Shaping a nanobody against a DUF5615 family PIN-like protein

The target was a DUF5615 family PIN-like protein from Rubrivirga, possibly a single domain of the full protein.

Target sequence: MRVLLDENVPRKLKREFSSEHEVVTVQEHGWSGVLNGELLRAADAEFEAFVTLDRGIEYQQDRSRLTLRVVIIRAFSDKLEDLVPLAPSVQVALARLAPGGLAHVSG

The binder was a nanobody of 113 residues, numbered here sequentially along its chain, not by an antibody scheme.

Starting sequence: QVQLQESGGGLVQPGGSLRLSCAASGTTDIILYLGWYRQAPGKERELVASILVAGATRYAESVEGRFTISRDNVKNTLYLQMNSLKPEDTAMYYCRDIIENSWGQGTQVTVSS

Backbone model:
Amino acid sequence: MRVLLDENVPRKLKREFSSEHEVVTVQEHGWSGVLNGELLRAADAEFEAFVTLDRGIEYQQDRSRLTLRVVIIRAFSDKLEDLVPLAPSVQVALARLAPGGLAHVSG
Amino acid sequence: QVQLQESGGGLVQPGGSLRLSCAASGTTDIILYLGWYRQAPGKERELVASILVAGATRYAESVEGRFTISRDNVKNTLYLQMNSLKPEDTAMYYCRDIIENSWGQGTQVTVSS
Repeated sequence: MRVLLDENVPRKLKREFSSEHEVVTVQEHGWSGVLNGELLRAADAEFEAFVTLDRGIEYQQDRSRLTLRVVIIRAFSDKLEDLVPLAPSVQVALARLAPGGLAHVSG
Repeated sequence: QVQLQESGGGLVQPGGSLRLSCAASGTTDIILYLGWYRQAPGKERELVASILVAGATRYAESVEGRFTISRDNVKNTLYLQMNSLKPEDTAMYYCRDIIENSWGQGTQVTVSS
């Protein structure tokens, strides 16, 4: 699955994804600083999933026309050590989500 | 319905330059995500460069530093400045509205001595 990691997700979390996924960060894709509305619409054109720490996406963005899957990580902090244990749950959520679906993953 | 029309292709010698243009019509809205793609004979169509309405750009590794994508949001026009052209840049170049998956008809660029 082609997966985009939001700017607030540490780049090193990519290492936790299985090789069946092509994982790219917002920064690596050249989209640093792009606001959520534009970001989700652009991502929908190139990616199958979006992984973020920004809980506001669920309530603040209209995703009704998007096929992009969204996973919101609800960790104790934004530090890598708090995100790594959740990576298996993120990948389970990706496998279960239908196009356009949203899931939360928490510790 | 967006209609895209490319222009500016042609025959050029190695080391030369060309500037491609793509005019968008059929909408008054600013197109969010525009890109240039190319297809060489016997190869798959590939991304050359893309640009978001806010100005964030992406380039294929093979053209970075030589090509510059830009857009005029008032004219709804996309540009590609191609410098230091090489024979391997020879291809049909296409303009694309990436969100709506709309393509132009293409403009041929041929780099040959």

The site on the target comprised helical residues E28, H29, E38, R41, A42, A45 and E46, together with loop residues G30, W31 and V34. The nanobody initially met it through L32 and Y33 in CDR1 and L52 and R58 in CDR2. Every structure and outcome described here came from computer prediction, and none from a laboratory measurement. Each step tested a mutation against the parent, the best design up to that point.

Step 1. L32V shortened a CDR1 side chain that lay against the target's E38 and R41. The predicted result was essentially a tie, so the parent stayed. Valine only grazed those residues, while the binder's V53 settled against E38 and its I99 against R41. Contact lost in one place was probably made up in others.

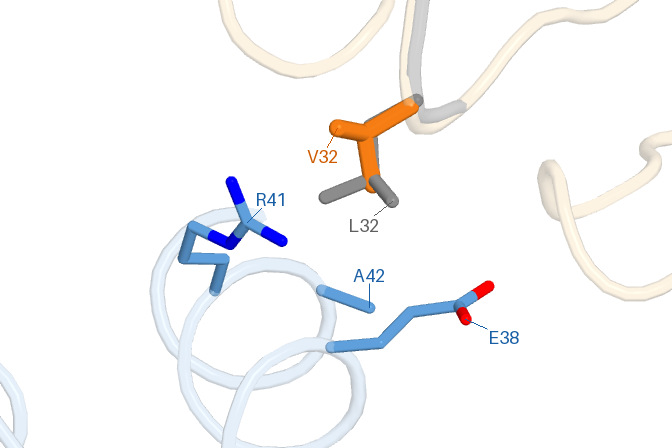
L32V beside target E38, R41 and A42, with the old side chain gray, the new one orange and target residues blue. In every panel, a dashed line is a polar contact in that particular model; the description keeps to bonds found in a majority of the models.

Step 2. I99F enlarged a CDR3 residue that had only brushed the target's R41, A42 and A45. A large predicted loss followed. The model could no longer place the nanobody reliably, perhaps because a rigid aromatic ring needed more room than this helix face allowed.

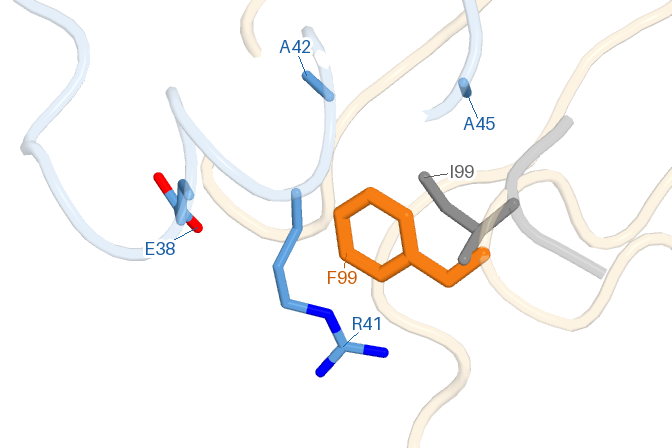
I99F with target E38, R41, A42 and A45.

Step 3. Y33K replaced the CDR1 tyrosine that rested on the target's W31, A42 and E46 and hydrogen-bonded to E46. This brought a large predicted loss and no dependable binding arrangement. Lysine could in principle pair with glutamate, but it lacked the broad ring that likely covered the nonpolar W31 and A42.

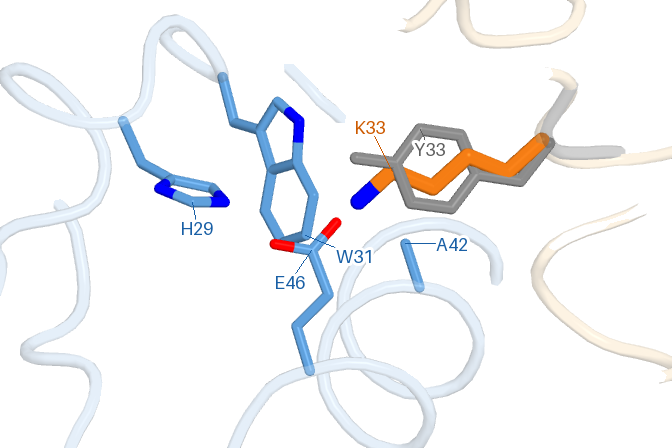
Y33K overlaid on the parent's pose, with target H29, W31, A42 and E46.

Step 4. V53H changed a CDR2 residue that lightly touched the target's E38. It gave a predicted gain and became the parent. The backbone of H53 now hydrogen-bonded to E38, and the binder's A56 met target W31, although its L52 lost contact with E38. Since the new bond used the main chain, histidine may have helped by adjusting how the loop sat.

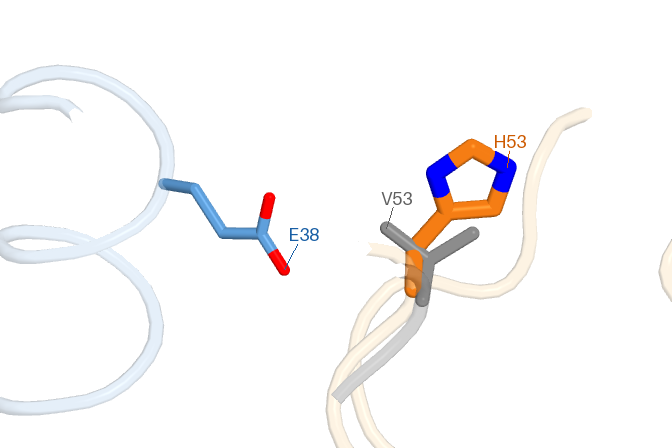
V53H next to target E38.

Step 5. L52D put an acid in place of the CDR2 leucine that nestled against the target's W31, V34 and A42. The predicted loss was large, and the binder's position became uncertain. Burying a carboxylate against a nonpolar patch is costly, and the target's nearby E38 may have added repulsion.

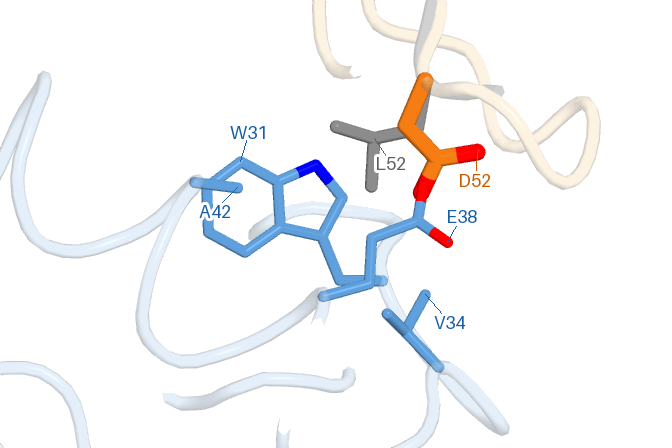
L52D overlaid on the parent's pose, with target W31, V34, E38 and A42.

Step 6. L32V was tried again, now alongside H53, with the leucine still lying against the target's E38 and R41. The outcome was a predicted gain, and the mutation was kept. Valine held both contacts, and the binder's I99 closed on R41. Unlike in step 1, the shorter side chain stayed engaged, suggesting that its value depended on how the neighboring CDR2 was seated.

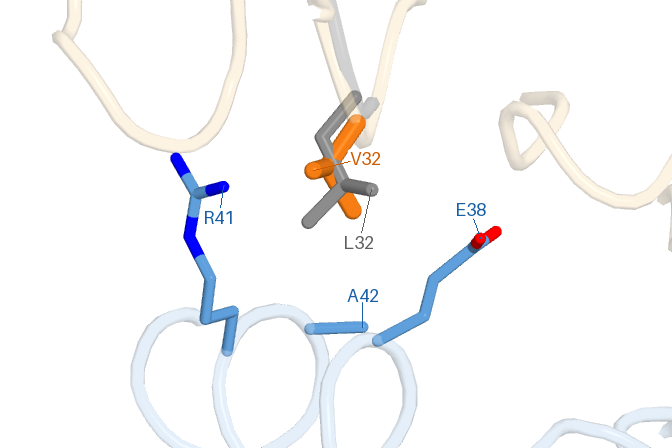
L32V with target E38, R41 and A42.

Step 7. L52R introduced a long, positive side chain where the binder's leucine met the target's W31, V34 and A42. The model returned a large predicted loss and could not settle on a complex. With both charges now disfavored, the likelier issue was the loss of a nonpolar fit.

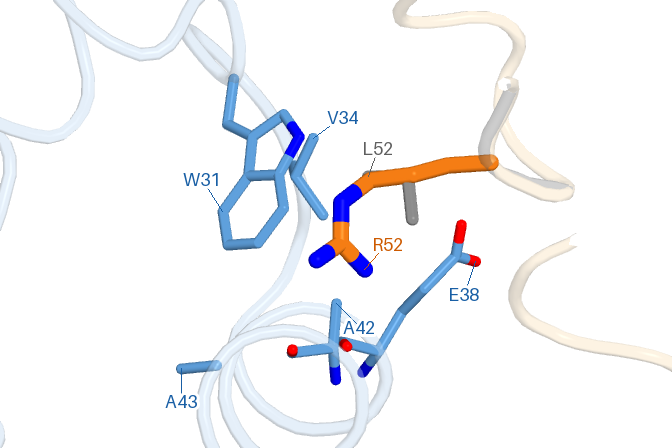
L52R overlaid on the parent's pose, with target W31, V34, E38, A42 and A43.

Step 8. L52S exchanged the same leucine, in contact with target W31, V34 and A42, for a small, uncharged residue. Here too the predicted loss was large, with no trustworthy placement. Avoiding charge was evidently not enough, and the patch seemed to need leucine's hydrophobic bulk.

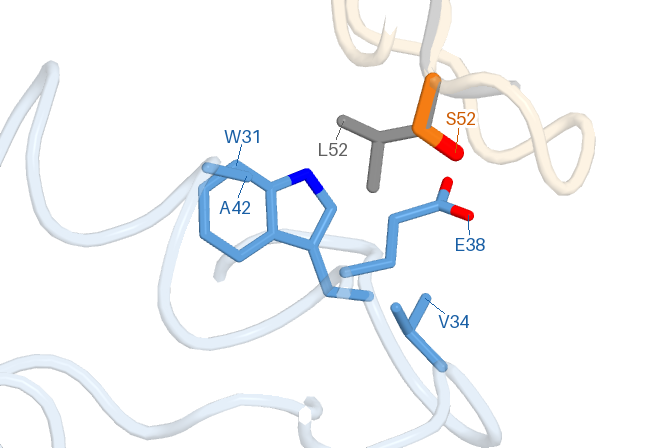
L52S overlaid on the parent's pose, with target W31, V34, E38 and A42.

Step 9. R58S cut back the CDR2 arginine that lay along the target's H29 and hydrogen-bonded to both its backbone and its side chain. The result was a large predicted loss, leaving the docking in doubt. Serine can form hydrogen bonds, but was probably too short to reach these partners.

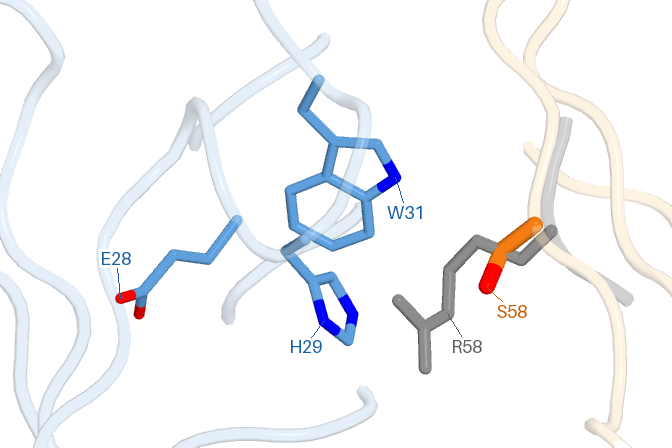
R58S with target E28, H29 and W31.

Step 10. A56I added bulk to a CDR2 alanine that sat against the target's W31. It produced a large predicted loss. Isoleucine touched target V34 instead, while the binder lost its L52 contact with W31, its H53 backbone bond to E38 and an R58 hydrogen bond to H29. A new salt bridge from R58 to target E46 did not compensate. The larger residue had apparently pushed the loop out of place.

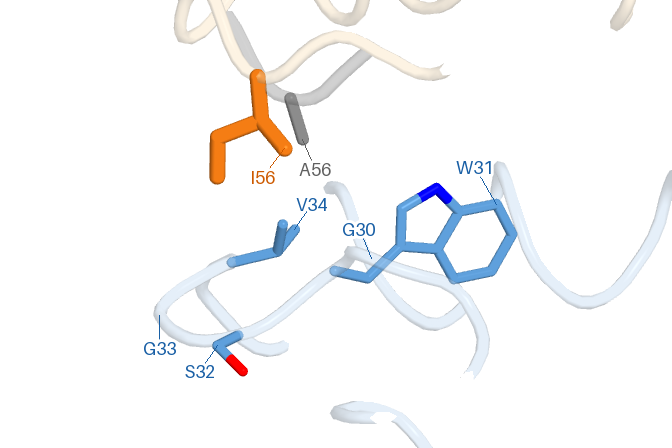
A56I with target G30, W31, S32, G33 and V34.

Step 11. A54S added a hydroxyl to a CDR2 residue whose backbone hydrogen-bonded to the target's E38. A predicted gain made this variant the parent. Serine kept the backbone bond and added one from its side chain to E38. The binder's L52 regained contact with E38, while its H53 lost the backbone bond. A small hydrogen-bond donor appeared well matched to the carboxylate.

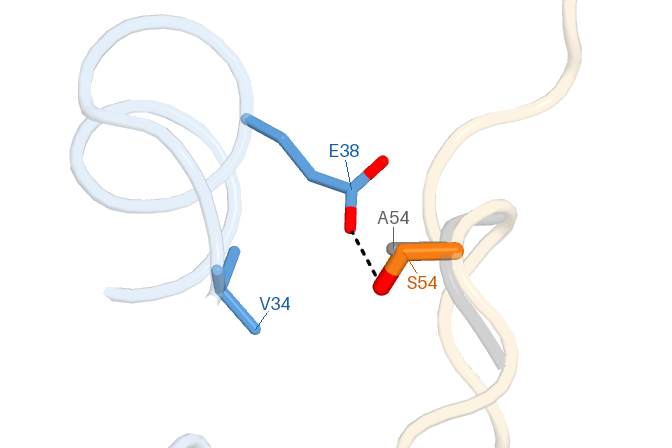
A54S with target V34 and E38.

Step 12. R58L substituted a hydrophobic residue for the binder arginine that touched and hydrogen-bonded to the target's H29. The design suffered a large predicted loss. Leucine still leaned on H29 but made no hydrogen bonds, suggesting that surface contact alone was insufficient there.

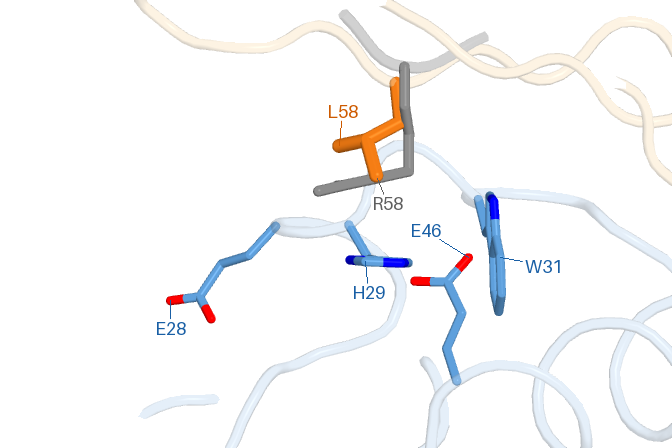
R58L with target E28, H29, W31 and E46.

Step 13. S54K placed a positive charge where the binder's serine bonded to the target's E38 through backbone and hydroxyl. The predicted loss was large. Lysine formed no salt bridge and only skimmed target L35 and E38, although the binder's H53 recovered its backbone bond to E38. The long side chain probably could not fit close enough to use its charge.

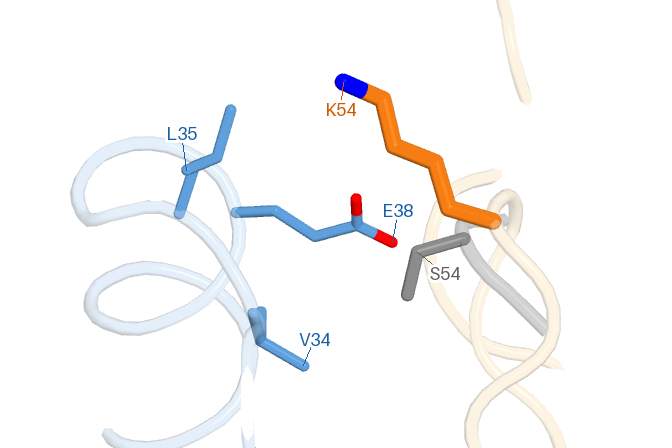
S54K with target V34, L35 and E38.

Step 14. Y33N offered a small amide in place of the binder tyrosine that covered the target's W31, A42 and E46 and bonded to E46. Another large predicted loss resulted, with no convincing complex. As with lysine, polarity alone seemed unable to replace the ring's surface and its well-placed hydroxyl.

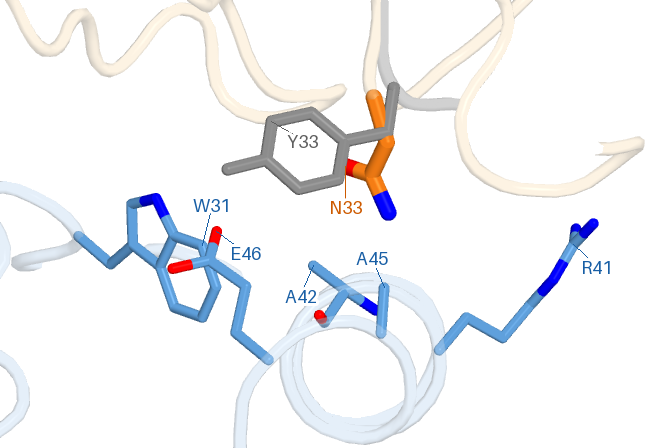
Y33N overlaid on the parent's pose, with target W31, R41, A42, A45 and E46.

Step 15. S54M swapped the binder serine hydrogen-bonded to the target's E38 for a flexible, nonpolar residue. This was a predicted loss, though milder than with lysine. Methionine kept the backbone bond and lay against target V34, L35 and E38, but the hydroxyl bond was gone and the binder's L52 left E38. The added surface apparently counted for less than what it displaced.

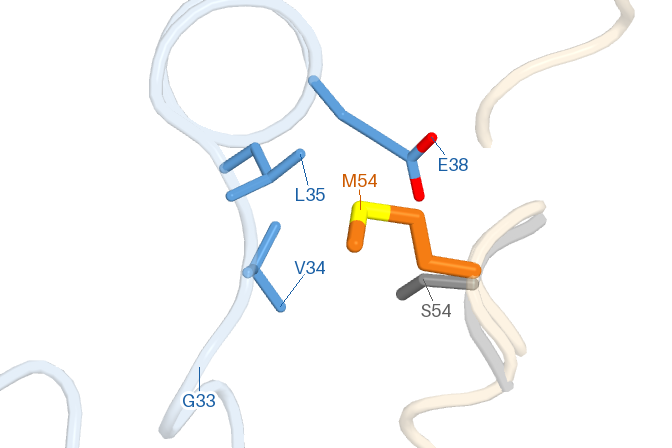
S54M with target G33, V34, L35 and E38.

Step 16. S54D put a short acid at the binder position that donated hydrogen bonds to the target's E38. The prediction showed a large loss and no clear binding mode. Aspartate most likely repelled the glutamate that serine had complemented.

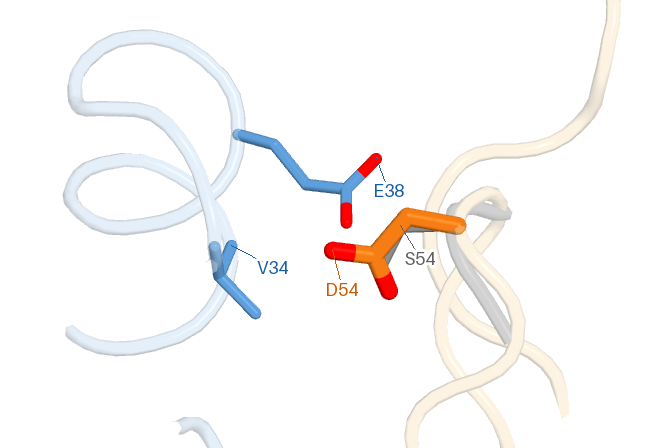
S54D overlaid on the parent's pose, with target V34 and E38.

Step 17. R58M preserved much of the length of the binder arginine that lay on and bonded to the target's H29. A large predicted loss ensued. Like leucine, methionine touched H29 without hydrogen bonding. Together with serine, these variants implied that the position needed both reach and a polar tip.

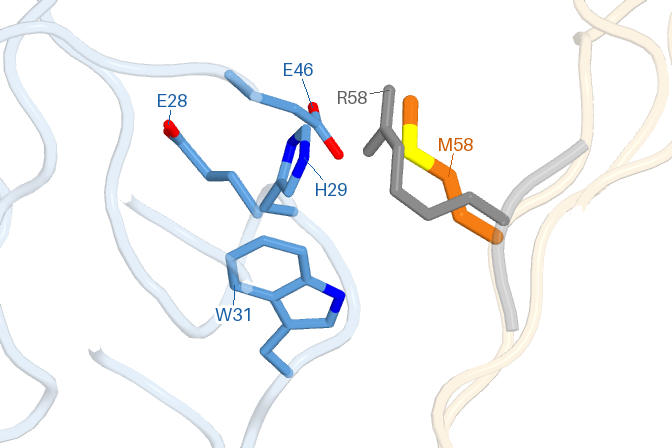
R58M with target E28, H29, W31 and E46.

Step 18. V32A trimmed the CDR1 valine that rested against the target's E38 and R41. The change registered as a predicted loss. Alanine scarcely reached either residue and the binder's I99 slipped off R41, though the backbone bond from its H53 to E38 returned. Valine seemed to be the useful size, between leucine and alanine.

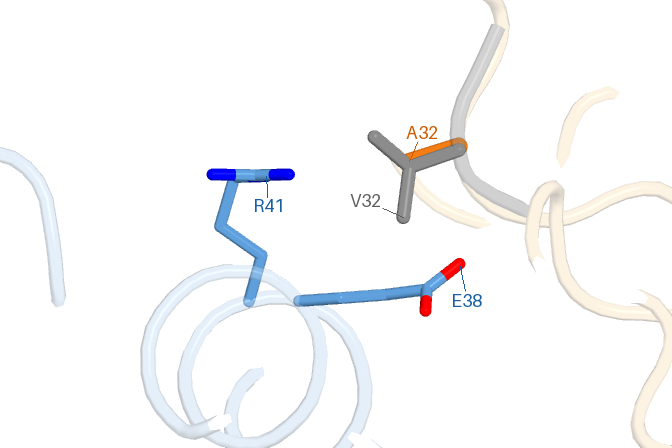
V32A with target E38 and R41.

Step 19. I99D brought a negative charge to the CDR3 position where isoleucine lay against the target's R41. It led to a predicted loss, and the parent was retained. Aspartate did form a salt bridge with R41, so the contacts alone did not explain the outcome. Possibly that pairing failed to repay the cost of shedding water and giving up nonpolar contact.

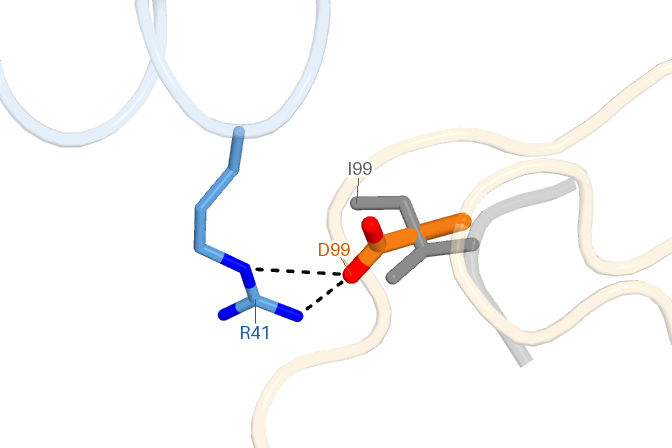
I99D next to target R41.

The best design overall was the one from step 11, carrying L32V/V53H/A54S. It represented a large predicted gain over the start, although its modelled interface was only moderately confident.

Final sequence: QVQLQESGGGLVQPGGSLRLSCAASGTTDIIVYLGWYRQAPGKERELVASILHSGATRYAESVEGRFTISRDNVKNTLYLQMNSLKPEDTAMYYCRDIIENSWGQGTQVTVSS

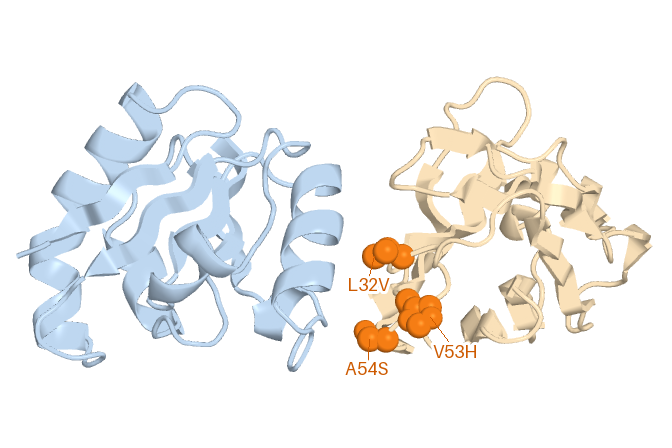
The final complex, with the target pale blue, the binder pale orange and the side chains that differ from the start as orange spheres.

For this target, the predictions favored a nonpolar center bordered by well-placed hydrogen bonds. At the center, the binder needed leucine's hydrophobic bulk at 52 against target W31, V34 and A42, and tyrosine at 33 to cover W31 and A42 while bonding to E46. Alanine at 56 fitted beside W31. At the borders, arginine at 58 supplied the reach and donors for target H29, and serine at 54 supplied a small donor for target E38. Medium-sized aliphatic residues, valine at 32 and isoleucine at 99, suited target R41. Histidine at binder position 53 was also favored, though it had no notable contact in the final model.

The predictions argued against charged or small polar replacements at binder positions 33 and 52, loss of the arginine at 58, extra bulk at 54, 56 or 99, alanine at 32, and an acid facing target E38. Placing an opposite charge near a charged target residue never helped in the steps tried, and keeping the existing fit appeared to matter more.